Q: A phenylalanine on a helix sits in the middle of this site, on a domain of the DNA mismatch repair protein MutS from an Erysipelotrichaceae bacterium. The binder is a nanobody.

Target sequence: MIETIDLHQLTRKEAEFVLNFRINAMPSSVREIVVIHGYHNGIKLRGYVRNVYAHPRVIQKIASTNPGETIFQLKK

Starting nanobody: QVQLQESGGGLVQSGGSLRLSCAASRNILIFDFMGWYRQAPGNQRELVASIDPGGTTKYVDSVKGRFTISRDIAENTVYLQMNSLNPEDTAVYYCKGIAQERGRVYQYWGKGTQVTVSS

Here is the predicted structure of the unmutated complex.
């Protein structure tokens, strides 16, 4: 099961809060998240999502062919 | 569309208390994030306190122990109880909500309410 989380134009603190809440609430059937962060507007959100954000359930991050997206792979 | 309306601001003496309200036009459980921000003249708007649909709260260090974010889900209202106020808390206070609808993020701001703490 694949879910989408849109973080466009959020600050890092807001994005962290949203990611933690949403991932903690996701049932074990959700195995993949498409995380939308954008890439052009001078905000370091992409770098945060790809290189800094961590959650125990996220086992792998994959750069999407869409540069405004990152894929999180989740364990059960 | 969601509308947020703050109230409860005003003038208060140092050491005093105020309670801010943020009334939403929809069920506040739609928000992944609701928060109070403040902005003093010449400063950037800063997050003060936040609450998620599960009731988890967070505060910046400068207000911990003095401010409490809470909510009344039945009234679609989020509150900020501000105690032991000092002049450095003087700012316009804003309510913000962040919601996801069909994989798209929406950000909603209130108009703000002035809080002035006299020495």
């Amino acid at each position: 099961m694949i879910e989408t989380i849109d973080l466009h134009q959020l600050t890092r603190k807001e994005a962290e809060f949203v990611l933690n809440f949403r991932i903690n609430a996701m049932p074990s059937s959700v195995r993949e998240i498409v995380v939308i962060h954008g890439y052009h507007n001078g905000i370091k959100l992409r770098g945060y999502v790809r290189n800094v954000y961590a959650h125990p359930r996220v086992i792998q991050k994959i750069a999407s062919t869409n540069p405004g997206e990152t894929i999180f792979q989740l364990k059960k | 569309q969601v509308q947020l309306q703050e109230s409860g601001g005003g003038l208060v003496q140092s050491g005093g208390s105020l309670r801010l309200s943020c009334a939403a036009s929809r069920n506040i459980l739609i928000f992944d994030f609701m928060g109070w921000y403040r902005q003093a003249p010449g400063n950037q708007r800063e997050l003060v306190a936040s609450i998620d649909p599960g009731g988890t709260t967070k505060y910046v260090d400068s207000v911990k122990g003095r401010f409490t974010i809470s909510r009344d889900i039945a009234e679609n209202t989020v509150y900020l109880q501000m105690n032991s106020l000092n002049p450095e808390d003087t700012a316009v206070y804003y309510c913000k909500g962040i919601a996801q609808e069909r994989g798209r993020v929406y950000q909603y701001w209130g108009k703000g309410t002035q809080v002035t703490v006299s020495s």

How do they meet?

A: All structures and effects here are computed predictions, not measurements. Numbering runs sequentially along each chain. That phenylalanine is the target's F17, which shares a helical surface with E14, V18, F21 and R22. The nanobody covers this surface, while its CDR3 also reaches the target's D6, H8, Q9 and L10. Each design is compared with the baseline, the best design so far.

Q: What does I to L at position 98, in CDR3, do?

A: Predicted affinity falls sharply. I98 rests against the target's L10 and E14, and with leucine no reliable complex emerges. The two side chains are the same size, so branching and shape probably matter here.

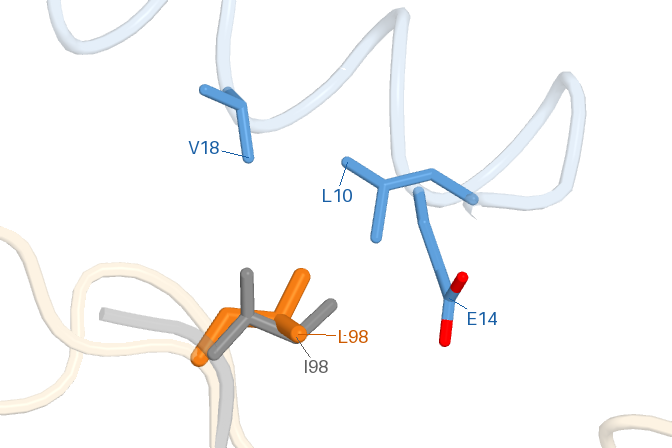
I to L at position 98 near target L10, E14 and V18, with the old side chain gray, the new one orange and target residues blue. These views use one predicted model apiece and draw its polar contacts as dashes; the text goes by what most predictions agree on, which may be fewer bonds.

Q: And G to A at position 54, in CDR2?

A: Predicted affinity rises, and this design becomes the baseline. Glycine only grazes the target's F21, whereas alanine packs against it. The added methyl group plausibly covers more of the ring.

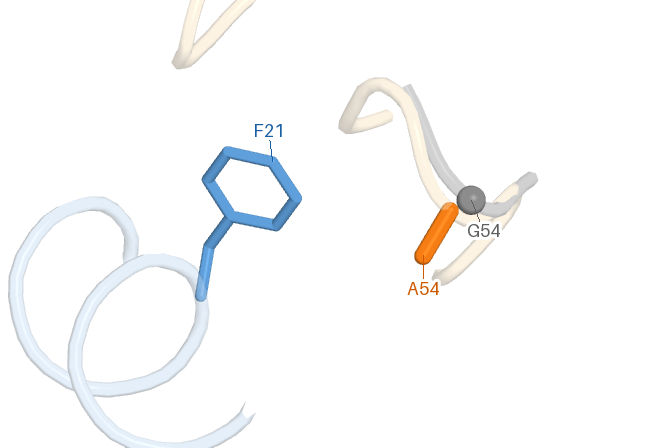
G to A at position 54, beside target F21.

Q: What about S to E at position 50, also in CDR2?

A: The design is predicted to bind much worse. S50 lies against the target's F17, and the glutamate version has no dependable placement. A longer, charged group is probably costly to bury against an aromatic ring.

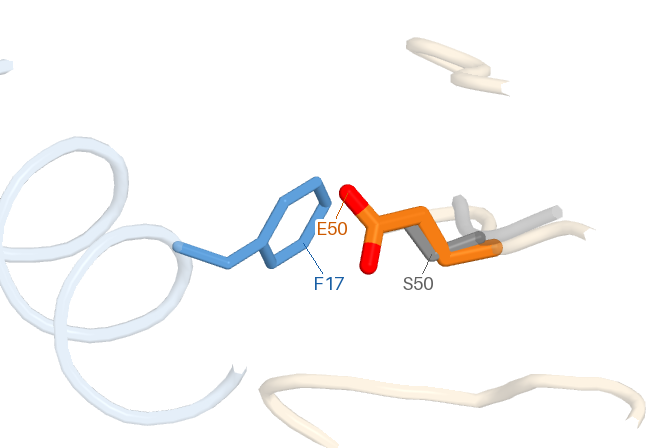
S to E at position 50, beside target F17.

Q: How does P to L at position 53, in the same loop, fare?

A: Predicted affinity decreases greatly. P53 sits against the target's F21, and with leucine the binding arrangement becomes uncertain. Proline restricts the backbone as well as offering a nonpolar surface, so it may hold CDR2 in shape.

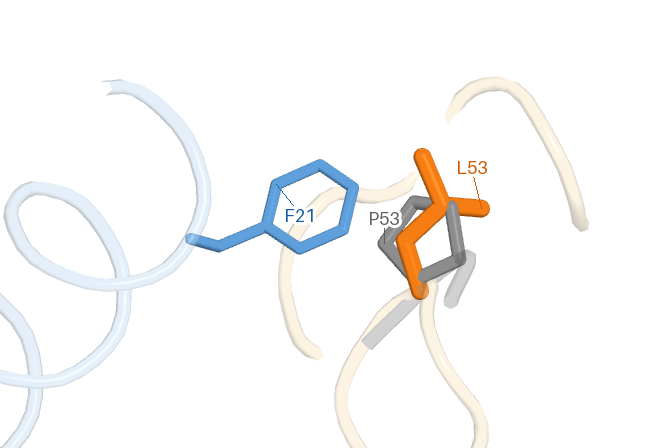
P to L at position 53, beside target F21.

Q: And P to W at position 53?

A: There is a large fall in predicted affinity. Tryptophan could in principle stack on the target's F21, but no trustworthy complex forms. It may be too bulky, or the loop may need proline's constraint.

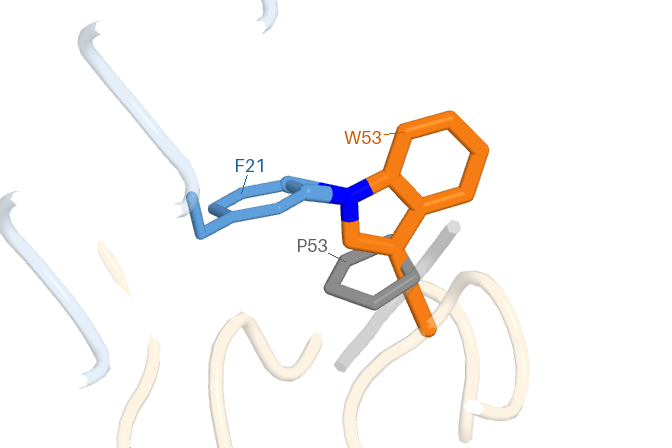
P to W at position 53, beside target F21.

Q: What happens with D to Q at position 32, in CDR1?

A: Predicted affinity drops steeply. D32 touches the target's V18, F21 and R22, forming a salt bridge with the arginine. Glutamine is longer and neutral, and leaves the nanobody's placement unresolved. The lost charge pairing is a likely cause, though length may contribute.

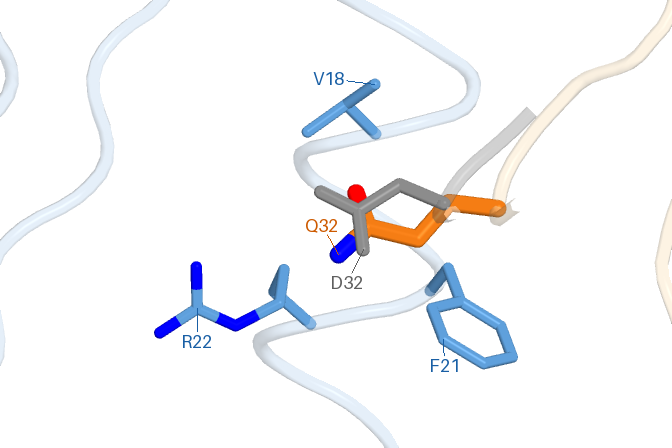
D to Q at position 32, near target V18, F21 and R22.

Q: What about I to V at position 98?

A: This design is predicted to bind far worse. Valine still touches the target's L10 but loses isoleucine's contact with E14. It keeps the branching while lacking one carbon, so together with leucine it suggests that both reach and shape count.

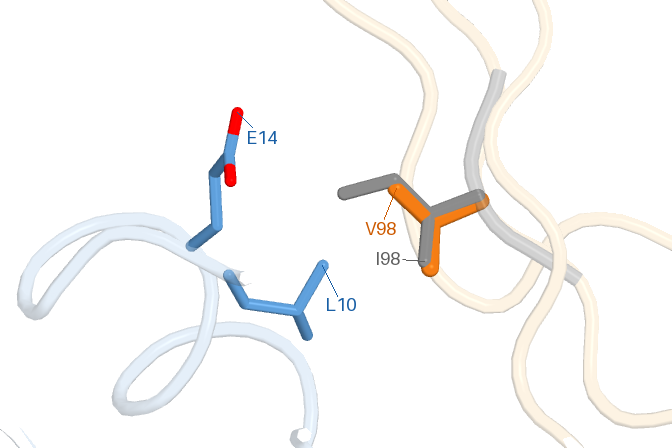
I to V at position 98, near target L10 and E14.

Q: And P to V at position 53?

A: Predicted affinity decreases sharply, and no convincing complex replaces the one with proline against the target's F21. Valine is close to proline in size, so bulk alone seems a poor explanation. Proline's ring and backbone geometry fit the pattern better.

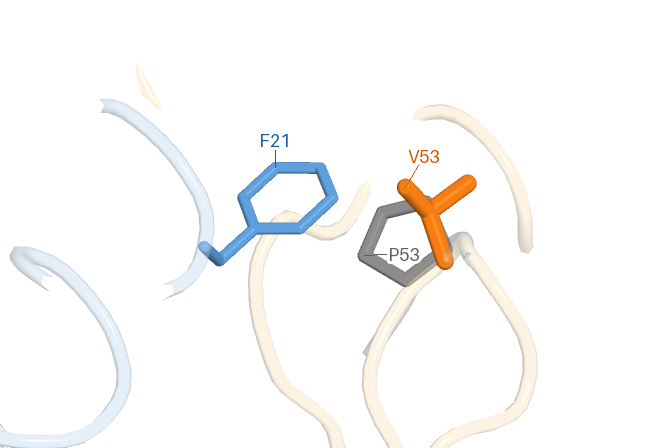
P to V at position 53, beside target F21.

Q: What does R to G at position 102, in CDR3, do?

A: Predicted affinity is about the same, and the baseline keeps R102. Neither residue makes a lasting contact with the target, which probably explains why removing a long, charged side chain matters so little.

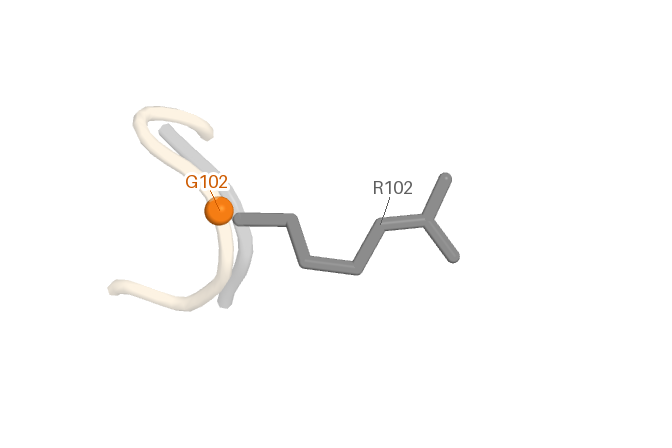
R to G at position 102, with no target residue close enough to show.

Q: How about V to A at position 105, further along CDR3?

A: Predicted affinity falls. V105 hydrogen bonds through its backbone to the target's D6 and packs against D6, H8 and L10. Alanine keeps the D6 interactions but no longer reaches H8 or L10, and apparently offers nothing in exchange.

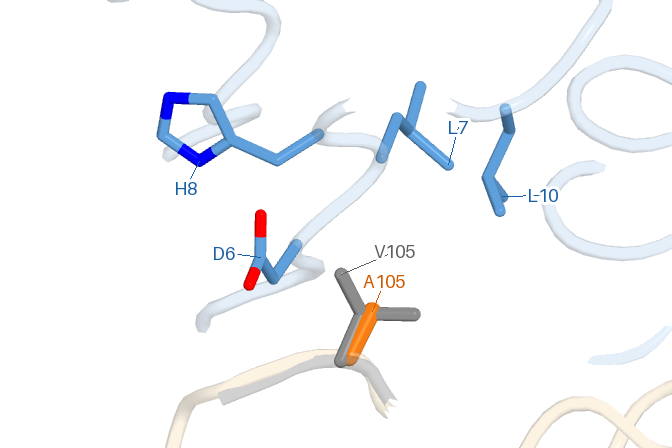
V to A at position 105, near target D6, L7, H8 and L10.

Q: And S to Y at position 50?

A: The nanobody is predicted to bind worse. Tyrosine touches the target's F17, as serine does, but the nanobody's A54 loses contact with F21. The large ring may nudge CDR2 out of place. With the glutamate result, this suggests a small residue suits the position.

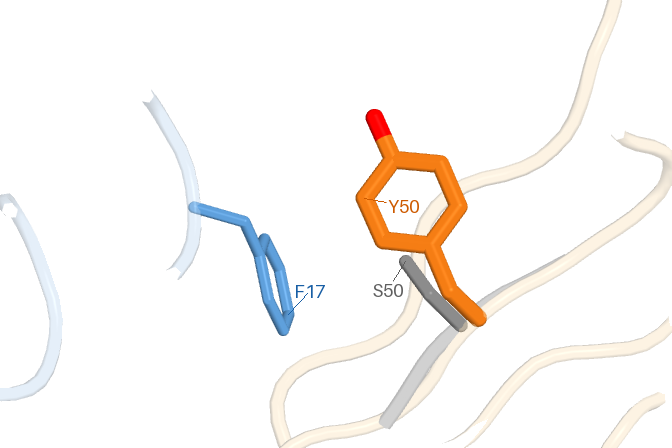
S to Y at position 50, beside target F17.

Q: What comes of R to Y at position 104, in CDR3?

A: Predicted affinity decreases. Both residues only brush the target's D6, so their own contacts do not explain it. The neighbouring V105 loses its packing on the target's L10, which may reflect a shift in the loop.

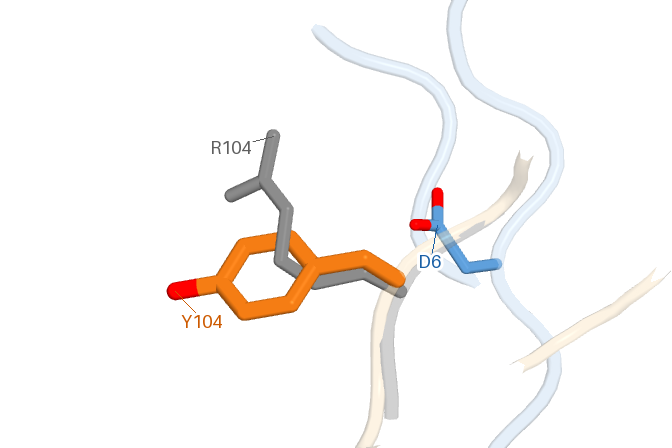
R to Y at position 104, near target D6.

Q: What about T to I at position 56 and K to Y at position 58, both in CDR2, together with V to N at position 105?

A: Predicted affinity increases, and all three changes enter the baseline alongside A54. I56, like threonine, scarcely reaches the target's F17. Y58 keeps lysine's contact with F17 and adds the target's K13, perhaps helped by removing a positive charge near that lysine.

N105 gives up valine's packing on the target's H8 and L10. It keeps the backbone hydrogen bond to D6, however, and adds hydrogen bonds to the D6 side chain and the backbone of D6 and H8. An amide suits such exposed polar groups, but since the changes arrive together, none can be credited individually.

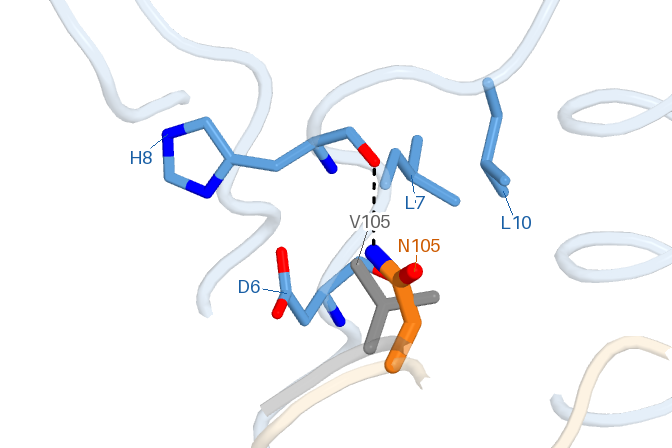
V to N at position 105, near target D6, L7, H8 and L10.

Q: How does D to G at position 52, in CDR2, fare?

A: Predicted affinity falls. D52 lies against the target's F17 and F21, while glycine has only a glancing contact with F17. The nanobody's D32 also loses packing on R22, although N105 gains a hydrogen bond to H8. Removing the side chain probably uncovers the rings and loosens the loop.

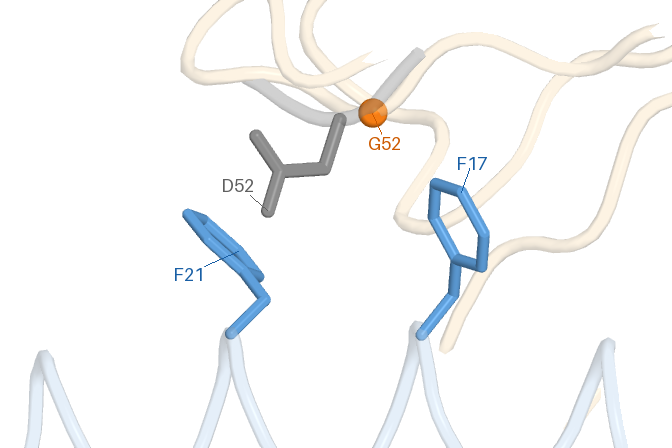
D to G at position 52, near target F17 and F21.

Q: And A to L at position 99, in CDR3?

A: Predicted affinity is essentially unchanged, so A99 stays. Neither side chain consistently touches the target, and the extra nonpolar surface seems to have no partner.

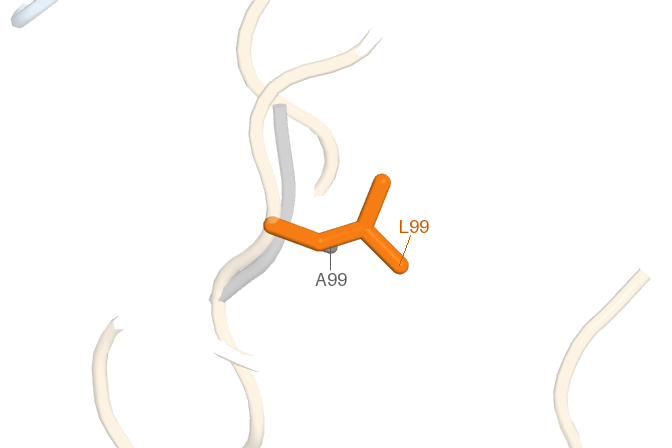
A to L at position 99, with no target residue close enough to show.

Q: What about P to F at position 53, Y to F at position 58 and I to M at position 98, all together?

A: The combination is predicted to bind much worse. F53 still meets the target's F21, and F58 still meets K13 and F17. M98 keeps L10 but trades E14 for V18. Elsewhere, the nanobody's F33 shifts from F17 to V18, its L47 moves from K13 to F17, and D32 loses packing on R22. The interface appears to resettle. The earlier designs make positions 53 and 98 suspects, but no single change is isolated.

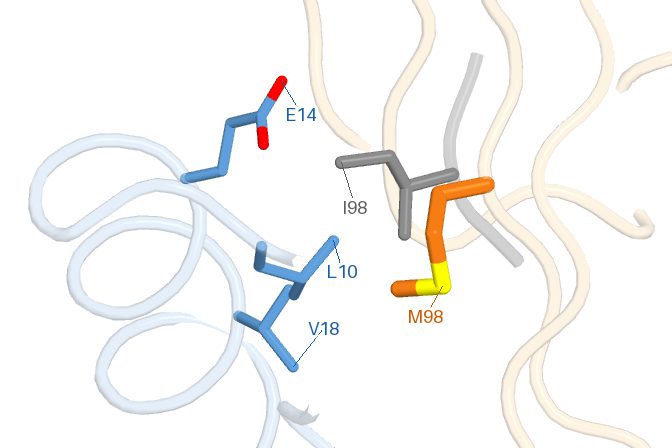
I to M at position 98, near target L10, E14 and V18.

Q: Which design is best overall?

A: The one with G to A at position 54, T to I at position 56, K to Y at position 58 and V to N at position 105. It is predicted to bind far better than the start, with a confidently modelled interface, although A54's packing on F21 is no longer among its steady contacts.

Final nanobody: QVQLQESGGGLVQSGGSLRLSCAASRNILIFDFMGWYRQAPGNQRELVASIDPAGITYYVDSVKGRFTISRDIAENTVYLQMNSLNPEDTAVYYCKGIAQERGRNYQYWGKGTQVTVSS

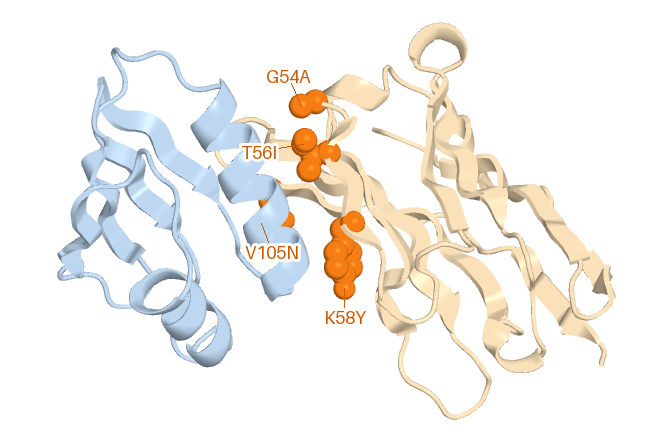
The final complex, with the target pale blue, the nanobody pale orange and side chains that differ from the start as orange spheres.

Q: What does this target want from a binder?

A: The predictions favor a close fit over the target's F17 and F21, using F33, a small serine at 50, aspartate at 52 and proline at 53, with alanine preferred to glycine at 54. They favor isoleucine at 98 against L10 and E14, and an acidic D32 paired with R22. The nanobody's Y37, K96 and Q100 supply polar partners for the target's E14 and D6, though no design varies them. Y58 against K13 and F17, and N105 hydrogen bonding along D6 and H8, are favored as a set with I56.

The changes at 99 and 102 make little difference. The predictions argue against replacing P53 or I98, even with similar residues, and against glutamine at 32, large or charged side chains at 50, glycine at 52, tyrosine at 104 and alanine at 105.